Student: What is the target, and where does the binder sit?

Tutor: It is a bacterial hemerythrin. The site is a largely nonpolar patch formed by helices and their neighboring loops.

Student: Here is the target sequence: MHRATEILQEEHQVIERGLAFLERVTRKLAQAESLEPERIAQLLQFFGEFADRCHHGKEEGILFPELERRGIPVEGGPIGVMLMEHEMGRGFIRQMRQCAADLSKEEARRSFREAAYSYISLLRAHIEKEDTVLFPMADGVLDTEGHKKLVERFDQHEKEEIGEGAHLRLLGLLSELEKTLAGKGGEDGEPF

And here is the starting minibinder: SVSPEEQEAANMFRRVLKAIRENPPDISDEEIRKLFRKFLKMMLGYEVPDELFEELLEEVLRS

Structure prediction before any mutation:
């Protein structure tokens, strides 16, 4: 049986793949390379659905309230920091979506890149703090039965919020996006 | 000397540690030390110097 924290840590690995891909997209935009608007929209869909509605939704609606009931503080404490960072991330996604409406304009491309780098920096640091500070605290207050009950609620959340099979579909979406750029410049790198 | 922000972070960790100790199984002192250092960096945004860290850790562990 996987612990609830292990499930979330596995999802962090998928989010990190998305962040790495976003970083590649951002570098190509800085080099004036065009990318299909649909591919950018699909990447932003991945972040909005996988990272936010599914992953952060499980944290905000299920994990964090249970940790508070077990004595881990929210306001002024570690959970409050995580909640604030989730909201900041939502803000950067909104900015990227607005800019993506017209990436033919240099100003929109620059603003997209700025929001993307901010999002990448924020989420990488955020994941590190959850993996190395918050989730160890969670494991300290959750026994085996506590983890089991959270996992059952995670499964229900996924079905209700993004739909049955959506988790696998979003993984496939990310894999397909990764293929669209790997064959075009994978071994050449950016310094060429 | 300890800043108000550093003291508040230590006080917050004391509450976390109390919660952990009231749930089985407990964590070792070595694990507490490692967690507290990372917790302080998370809450403060910087790594506290070793002398200050040890002072705060002693306060947190005092029964």
């Amino acid at each position: 049986m996987h612990r609830a924290t292990e499930i979330l840590q596995e999802e962090h690995q998928v989010i990190e793949r998305g962040l790495a891909f976003l970083e590649r997209v951002t570098r190509k935009l800085a080099q004036a390379e065009s990318l299909e608007p649909e591919r950018i929209a699909q990447l932003l869909q991945f972040f909005g659905e996988f990272a936010d509605r599914c992953h952060h939704g499980k944290e905000e609606g299920i994990l964090f309230p249970e940790l508070e009931r077990r004595g881990i503080p929210v306001e002024g404490g570690p959970i409050g920091v995580m909640l604030m960072e989730h909201e900041m991330g939502r803000g950067f996604i909104r900015q990227m979506r607005q800019c993506a409406a017209d990436l033919s304009k240099e100003e929109a491309r620059r603003s997209f890149r700025e929001a993307a780098y901010s999002y990448i920096s924020l989420l990488r640091a955020h994941i590190e703090k959850e993996d190395t500070v918050l989730f160890p605290m969670a494991d300290g207050v959750l026994d085996t039965e506590g983890h089991k009950k959270l996992v059952e609620r995670f499964d229900q959340h996924e079905k209700e919020e993004i739909g049955e099979g959506a988790h696998l579909r979003l993984l496939g979406l990310l894999s397909e996006l990764e293929k669209t750029l790997a064959g075009k410049g994978g071994e050449d790198g950016e310094p060429f | 000397s300890v800043s108000p922000e550093e003291q508040e972070a230590a006080n917050m960790f004391r509450r976390v540690l109390k919660a952990i100790r009231e749930n089985p199984p407990d964590i070792s002192d070595e694990e507490i030390r490692k967690l507290f250092r990372k917790f302080l960096k998370m809450m403060l945004g910087y790594e506290v110097p070793d002398e200050l860290f040890e002072e705060l850790l002693e306060e947190v562990l005092r029964s």

How do they meet?

Tutor: The binder's first helix lies against the target's Gly71 to Gly77 loop, Met137 and Gly140. Its second helix covers target Pro78, Val81, Lys129, Thr132, Val133 and Met137. All structures and binding effects here are computed, and none has been tested experimentally.

Student: In the first trial, which direction does predicted affinity move with A19L?

Tutor: Upward. In the binder's first helix, Leu19 rests on target Gly71 as Ala19 does, but its larger side chain may cover the loop better. Binder Asn23 trades its contact with target Val141 for a hydrogen bond to the Gly140 backbone. Binder Met43 gains target Pro78, while binder Arg15 loses target Pro73. A19L is carried forward.

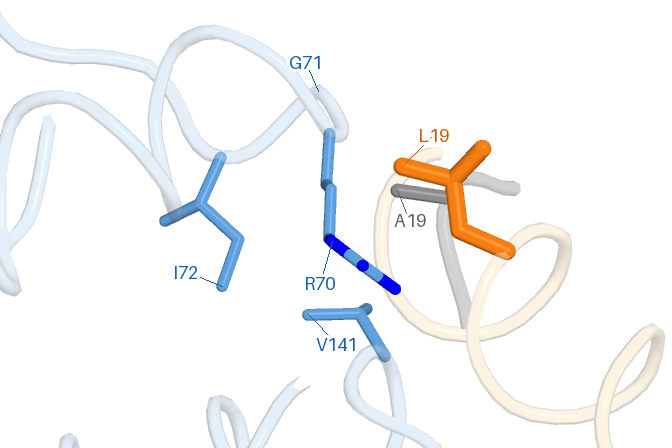
A19L is shown near target Arg70, Gly71, Ile72 and Val141, with the old side chain gray, the new one orange and the target's residues blue. Only one of the repeated predictions is pictured each time, with dashes for its possible hydrogen bonds; the text follows the consensus of the predictions, so the two can differ.

Student: If L35Y were made, would predicted binding suffer?

Tutor: Yes, severely. Leu35, in the binder's second helix, sits against target Val133 and Met137. With tyrosine, the model finds no reliable placement, so there are no new contacts to interpret. A bulky ring with a polar hydroxyl may suit this greasy spot poorly. Leucine stays.

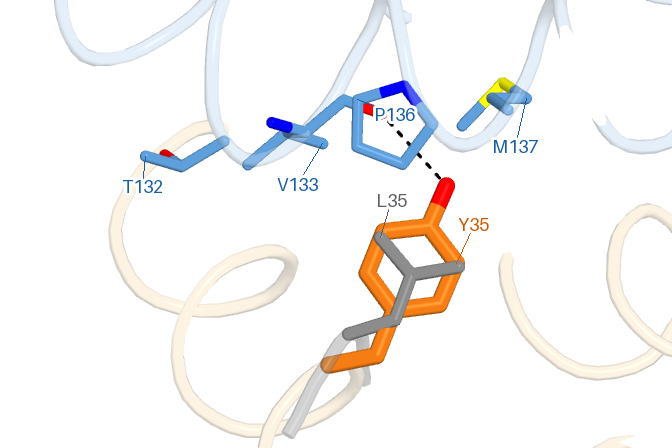
L35Y is shown with target Thr132, Val133, Pro136 and Met137.

Student: Characterize the modeled binding outcome of F39W.

Tutor: Greatly impaired binding. In the binder's second helix, Trp39 touches the same target residues as Phe39: Pro78, Val133 and Met137. Binder Ile20 gains target Met137, and binder Met12 loses target Gly77. These small shifts hardly explain the drop, though the larger ring may fit awkwardly. The mutation is discarded.

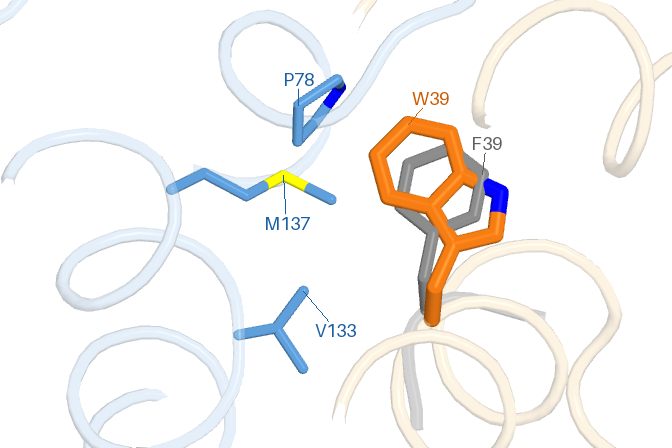
F39W is shown with target Pro78, Val133 and Met137.

Student: Say we put K38Y into the binder. Is the prediction a gain, a loss or no real change?

Tutor: No real change. Lysine and tyrosine both lean on target Thr132 from the second helix, so the ring finds no new partner. The running best keeps Lys38.

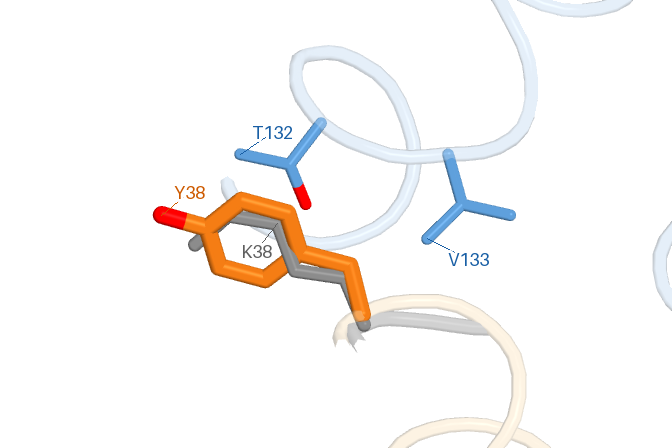
K38Y is shown with target Thr132 and Val133.

Student: How is N23R with K38D expected to fare against the running best?

Tutor: It fares better. In the binder's loop, Asn23 hydrogen-bonds to the backbone of target Gly140. The longer Arg23 bonds to the backbones of target Asp139, Gly140 and Leu142, and lies against Asp143. Binder Asp38 only grazes target Thr132 and Val133, giving up lysine's firmer contact with Thr132. Both mutations are kept, but this trial cannot divide the credit.

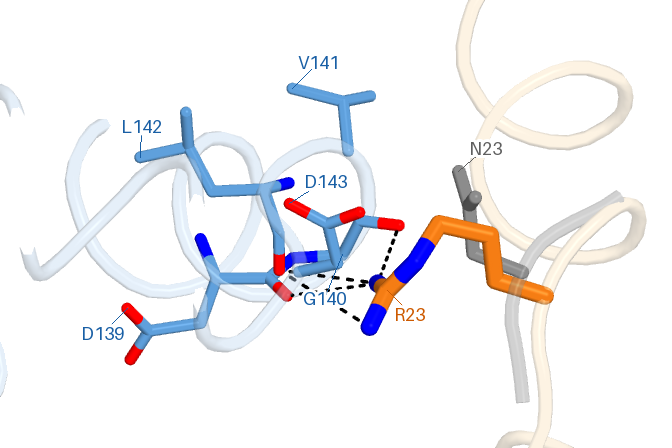
N23R is shown with target Asp139, Gly140, Val141, Leu142 and Asp143.

Student: Would L19F with M43V tighten or loosen the predicted grip?

Tutor: Loosen it a great deal. Binder Phe19 only skims target Arg70, Gly71, Gly140 and Val141, where leucine sits against Gly71. In the second helix, the shorter Val43 keeps target Gly77 and Pro78 but misses Val81, which methionine reaches. Binder Phe13 also loses target Met137. Either mutation could be responsible, and neither is kept.

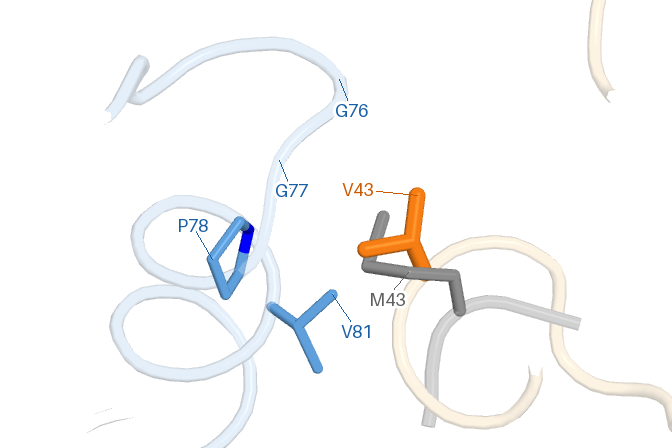
M43V is shown with target Gly76, Gly77, Pro78 and Val81.

Student: Which way does computed affinity move with R23N?

Tutor: It stays about where it is. Restoring binder Asn23 leaves only the hydrogen bond to the backbone of target Gly140, so arginine's extra bonds seem to add little. Since Asp38 is still present, K38D may account for much of the earlier gain, although its faint contacts don't show why. The running best retains Arg23.

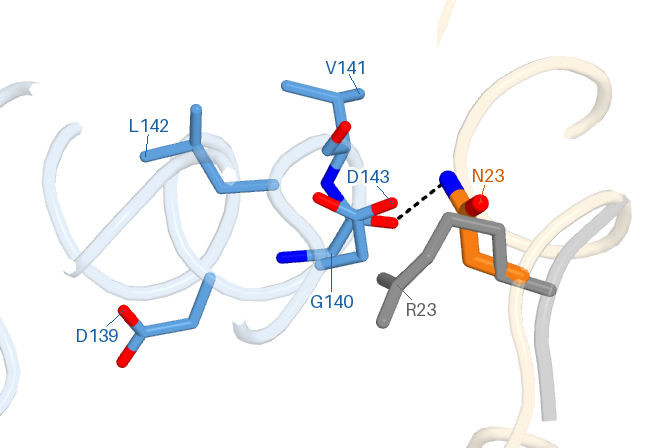
R23N is shown with target Asp139, Gly140, Val141, Leu142 and Asp143.

Student: Would modeled binding suffer with R23Q?

Tutor: No, it would hold steady. Binder Gln23 rests on target Val141 and makes none of arginine's backbone hydrogen bonds, which suggests they are dispensable. The running best is unchanged.

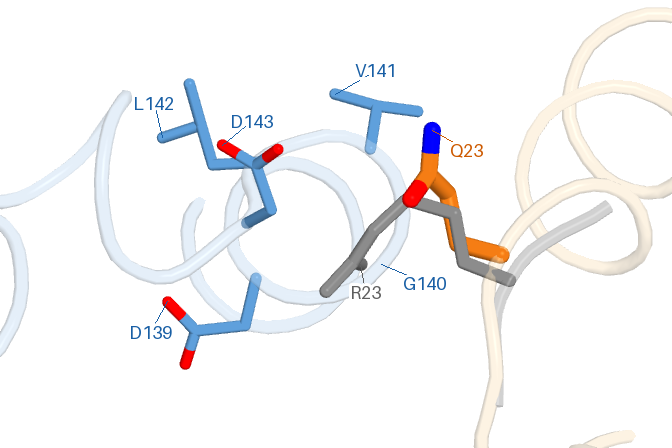
R23Q is shown with target Asp139, Gly140, Val141, Leu142 and Asp143.

Student: Describe the predicted outcome of M43E.

Tutor: Sharply impaired binding. Binder Met43 spans target Gly77, Pro78 and Val81, whereas glutamate keeps only Gly77. The likely cost is lost nonpolar packing, plus a charge beside a surface that cannot replace the water around it. Methionine stays.

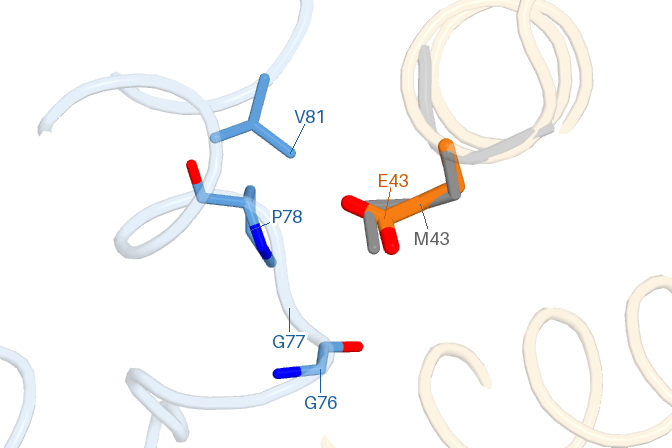
M43E is shown with target Gly76, Gly77, Pro78 and Val81.

Student: Suppose we combine I20T and R23V. Gain, loss or no real change in expected binding?

Tutor: A large loss. In the binder's first helix, Ile20 touches target Met137 and Gly140, while the smaller, more polar threonine keeps only Gly140. Binder Val23 replaces arginine's hydrogen bonds with packing against target Gly140, Val141 and Asp143, and binder Phe13 loses Met137. Poorer coverage of that target methionine is a plausible cause, but neither mutation is isolated. Both are dropped.

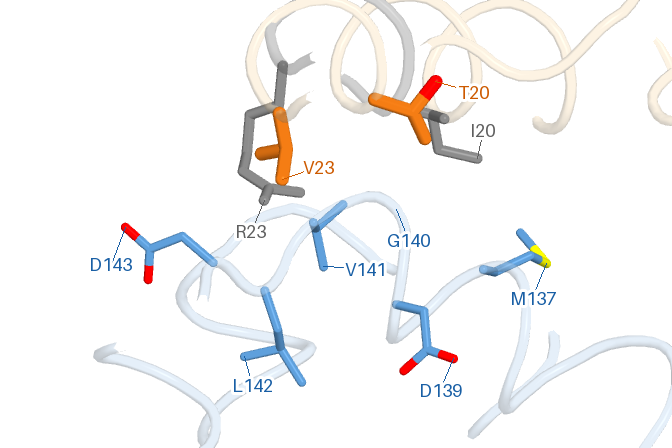
R23V and I20T are shown with target Met137 and the stretch from Asp139 to Asp143.

Student: How does K34L with F39M compare with the running best in the predictions?

Tutor: It fares far worse. Lys34, in the binder's second helix, brushes target Thr132, and leucine makes no lasting contact. Binder Met39 holds target Val133 and Met137 but loses phenylalanine's contact with Pro78, which binder Met12 now touches. Losing the ring may matter, though this pair alone cannot establish that. Neither is kept.

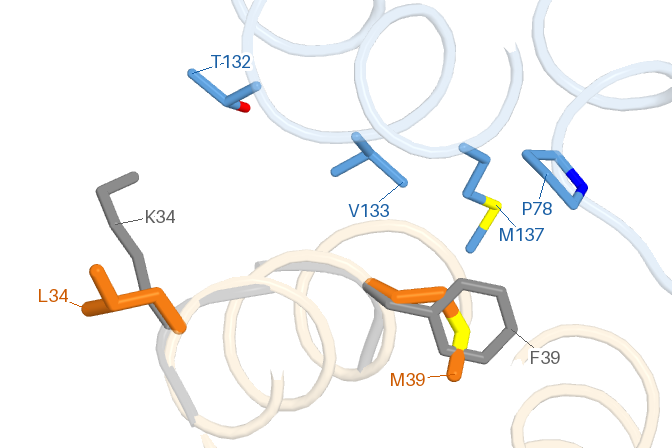
F39M and K34L are shown with target Pro78, Thr132, Val133 and Met137.

Student: Would L35N with D38N tighten or loosen the modeled grip?

Tutor: Loosen it markedly. Binder Leu35 nestles against target Val133, whereas polar Asn35 merely grazes Thr132 and Pro136. Binder Asn38 is as marginal against target Thr132 and Val133 as aspartate. The contacts point to the missing leucine, but removing the charge could also matter. The pair is discarded.

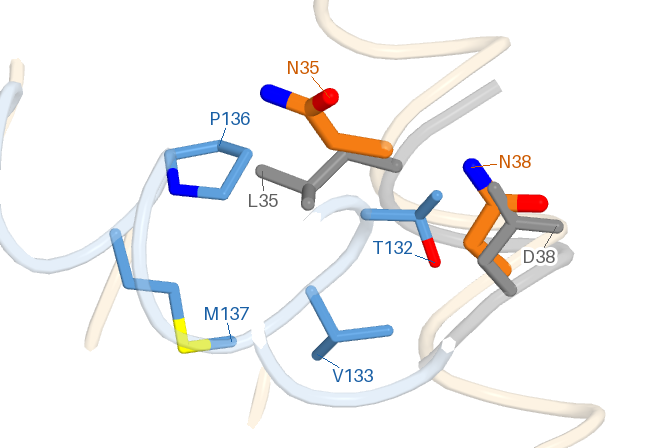
L35N and D38N are shown with target Thr132, Val133, Pro136 and Met137.

Student: Where does R23L take the predicted affinity?

Tutor: Nowhere much. Binder Leu23 lies against target Val141 and Leu142 in place of arginine's hydrogen bonds. This loop position apparently accepts nonpolar as well as polar side chains. The running best still has Arg23.

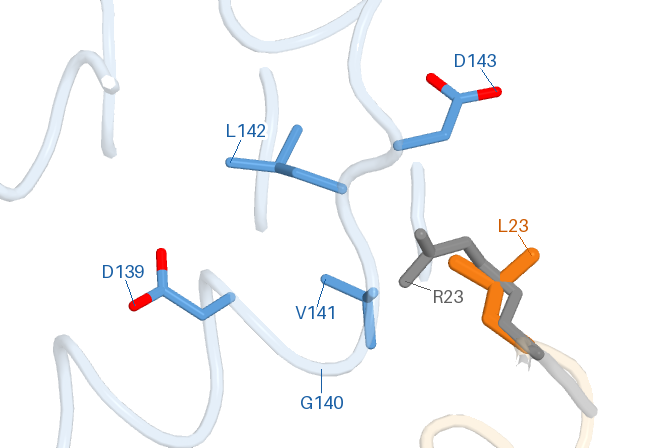
R23L is shown with target Asp139, Gly140, Val141, Leu142 and Asp143.

Student: If R23W and D38L were made together, would computed binding suffer?

Tutor: Yes, heavily. Binder Trp23 loses arginine's hydrogen bonds and only brushes target Gly140. Binder Leu38, like aspartate, hardly meets target Thr132 and Val133. Other variants lose those bonds without penalty, so tryptophan's bulk or the removal of aspartate seems a likelier cause, but the two cannot be separated. Neither is carried forward.

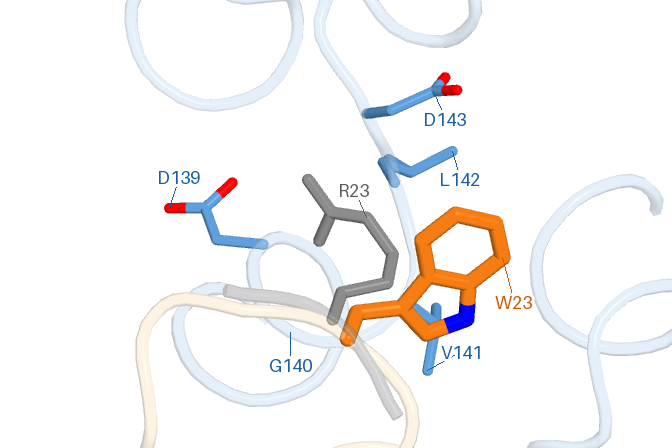
R23W is shown with target Asp139, Gly140, Val141, Leu142 and Asp143.

Student: Characterize the expected outcome of F39M alone.

Tutor: Impaired binding. Binder Met39 again keeps target Val133 and Met137 and loses Pro78, and binder Met12 picking up Pro78 evidently does not compensate. With tryptophan also faring poorly, phenylalanine's size and shape seem to suit this spot. The drop is smaller than with K34L included, suggesting that K34L has a cost its contacts don't explain. Phe39 stays.

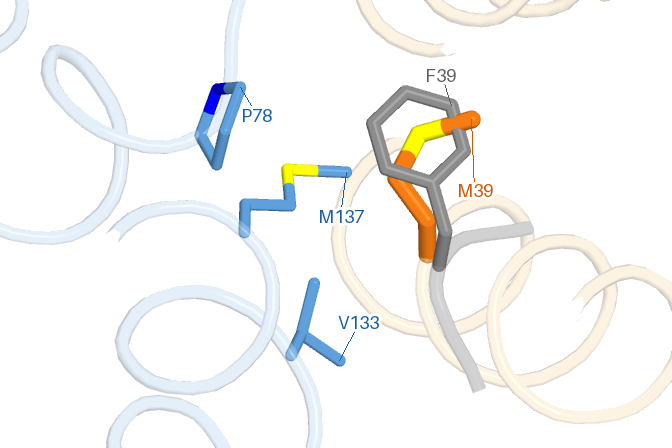
F39M is shown with target Pro78, Val133 and Met137.

Student: Say we introduce M12F. Is that a predicted gain, a loss or no real change?

Tutor: A gain. In the binder's first helix, Phe12 keeps methionine's contacts with target Pro73, Gly76 and Gly77 and adds Pro78. Glycines leave the backbone exposed and prolines offer nonpolar rings, so a flat aromatic side chain probably lies well here. M12F joins the running best.

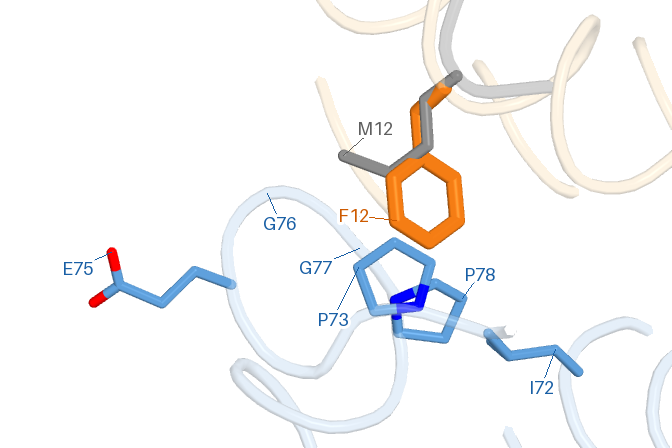
M12F is shown with target Ile72, Pro73, Glu75, Gly76, Gly77 and Pro78.

Student: How does L35F fare against the running best in the model?

Tutor: It fares worse. Binder Phe35 keeps leucine's contacts with target Val133 and Met137 and adds Pro136, but binder Phe13 loses Met137. The ring may disturb neighboring packing, which would also fit the poor result with tyrosine. Leu35 is retained.

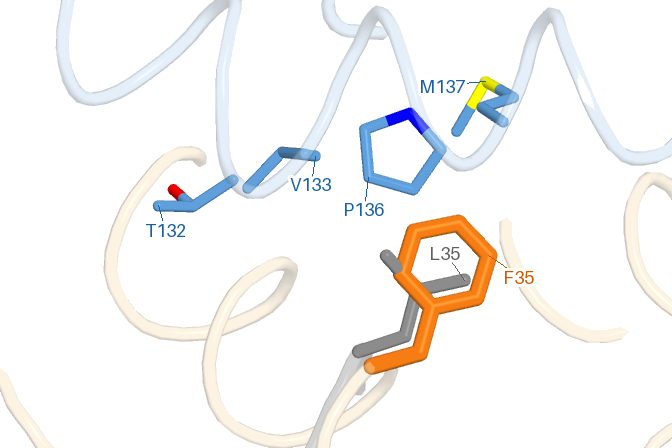
L35F is shown with target Thr132, Val133, Pro136 and Met137.

Student: Which design is best overall?

Tutor: The one carrying M12F, A19L, N23R and K38D. It is predicted to bind far better than the starting design, with a confidently modeled interface.

Its sequence is: SVSPEEQEAANFFRRVLKLIRERPPDISDEEIRKLFRDFLKMMLGYEVPDELFEELLEEVLRS

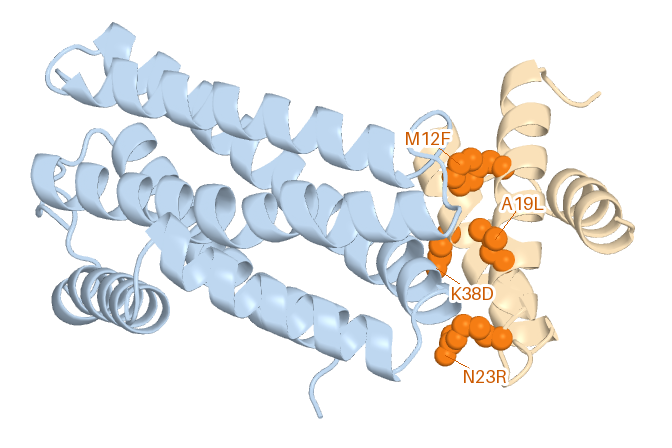
The whole final complex is shown with the target pale blue, the binder pale orange and the side chains that differ from the start as orange spheres.

Student: What does this target want from a binder?

Tutor: The predictions favor well-fitted nonpolar packing. On the binder's first helix, that means aromatic Phe12 over the target's Pro73 to Pro78 stretch and Leu19 against Gly71 and Ile72. On the second, it means Leu35 against target Val133 and Met137, Phe39 bridging those residues and Pro78, and a long, nonpolar Met43 reaching Val81. Binder Phe13, Val16, Ile20 and Met42 complete the surface, though none is tested alone.

At the edge, binder position 23 does about equally well with arginine, asparagine, glutamine or leucine. Aspartate is tentatively favored at binder position 38, despite making little contact.

The predictions argue against aromatic rings at binder position 35, tryptophan or methionine at 39, and glutamate at 43. Paired mutations also suggest caution with polar side chains at 20 and 35, a larger one at 19, a shorter one at 43, and leucine at 34. Throughout, fit appears to matter more than added bulk or extra hydrogen bonds.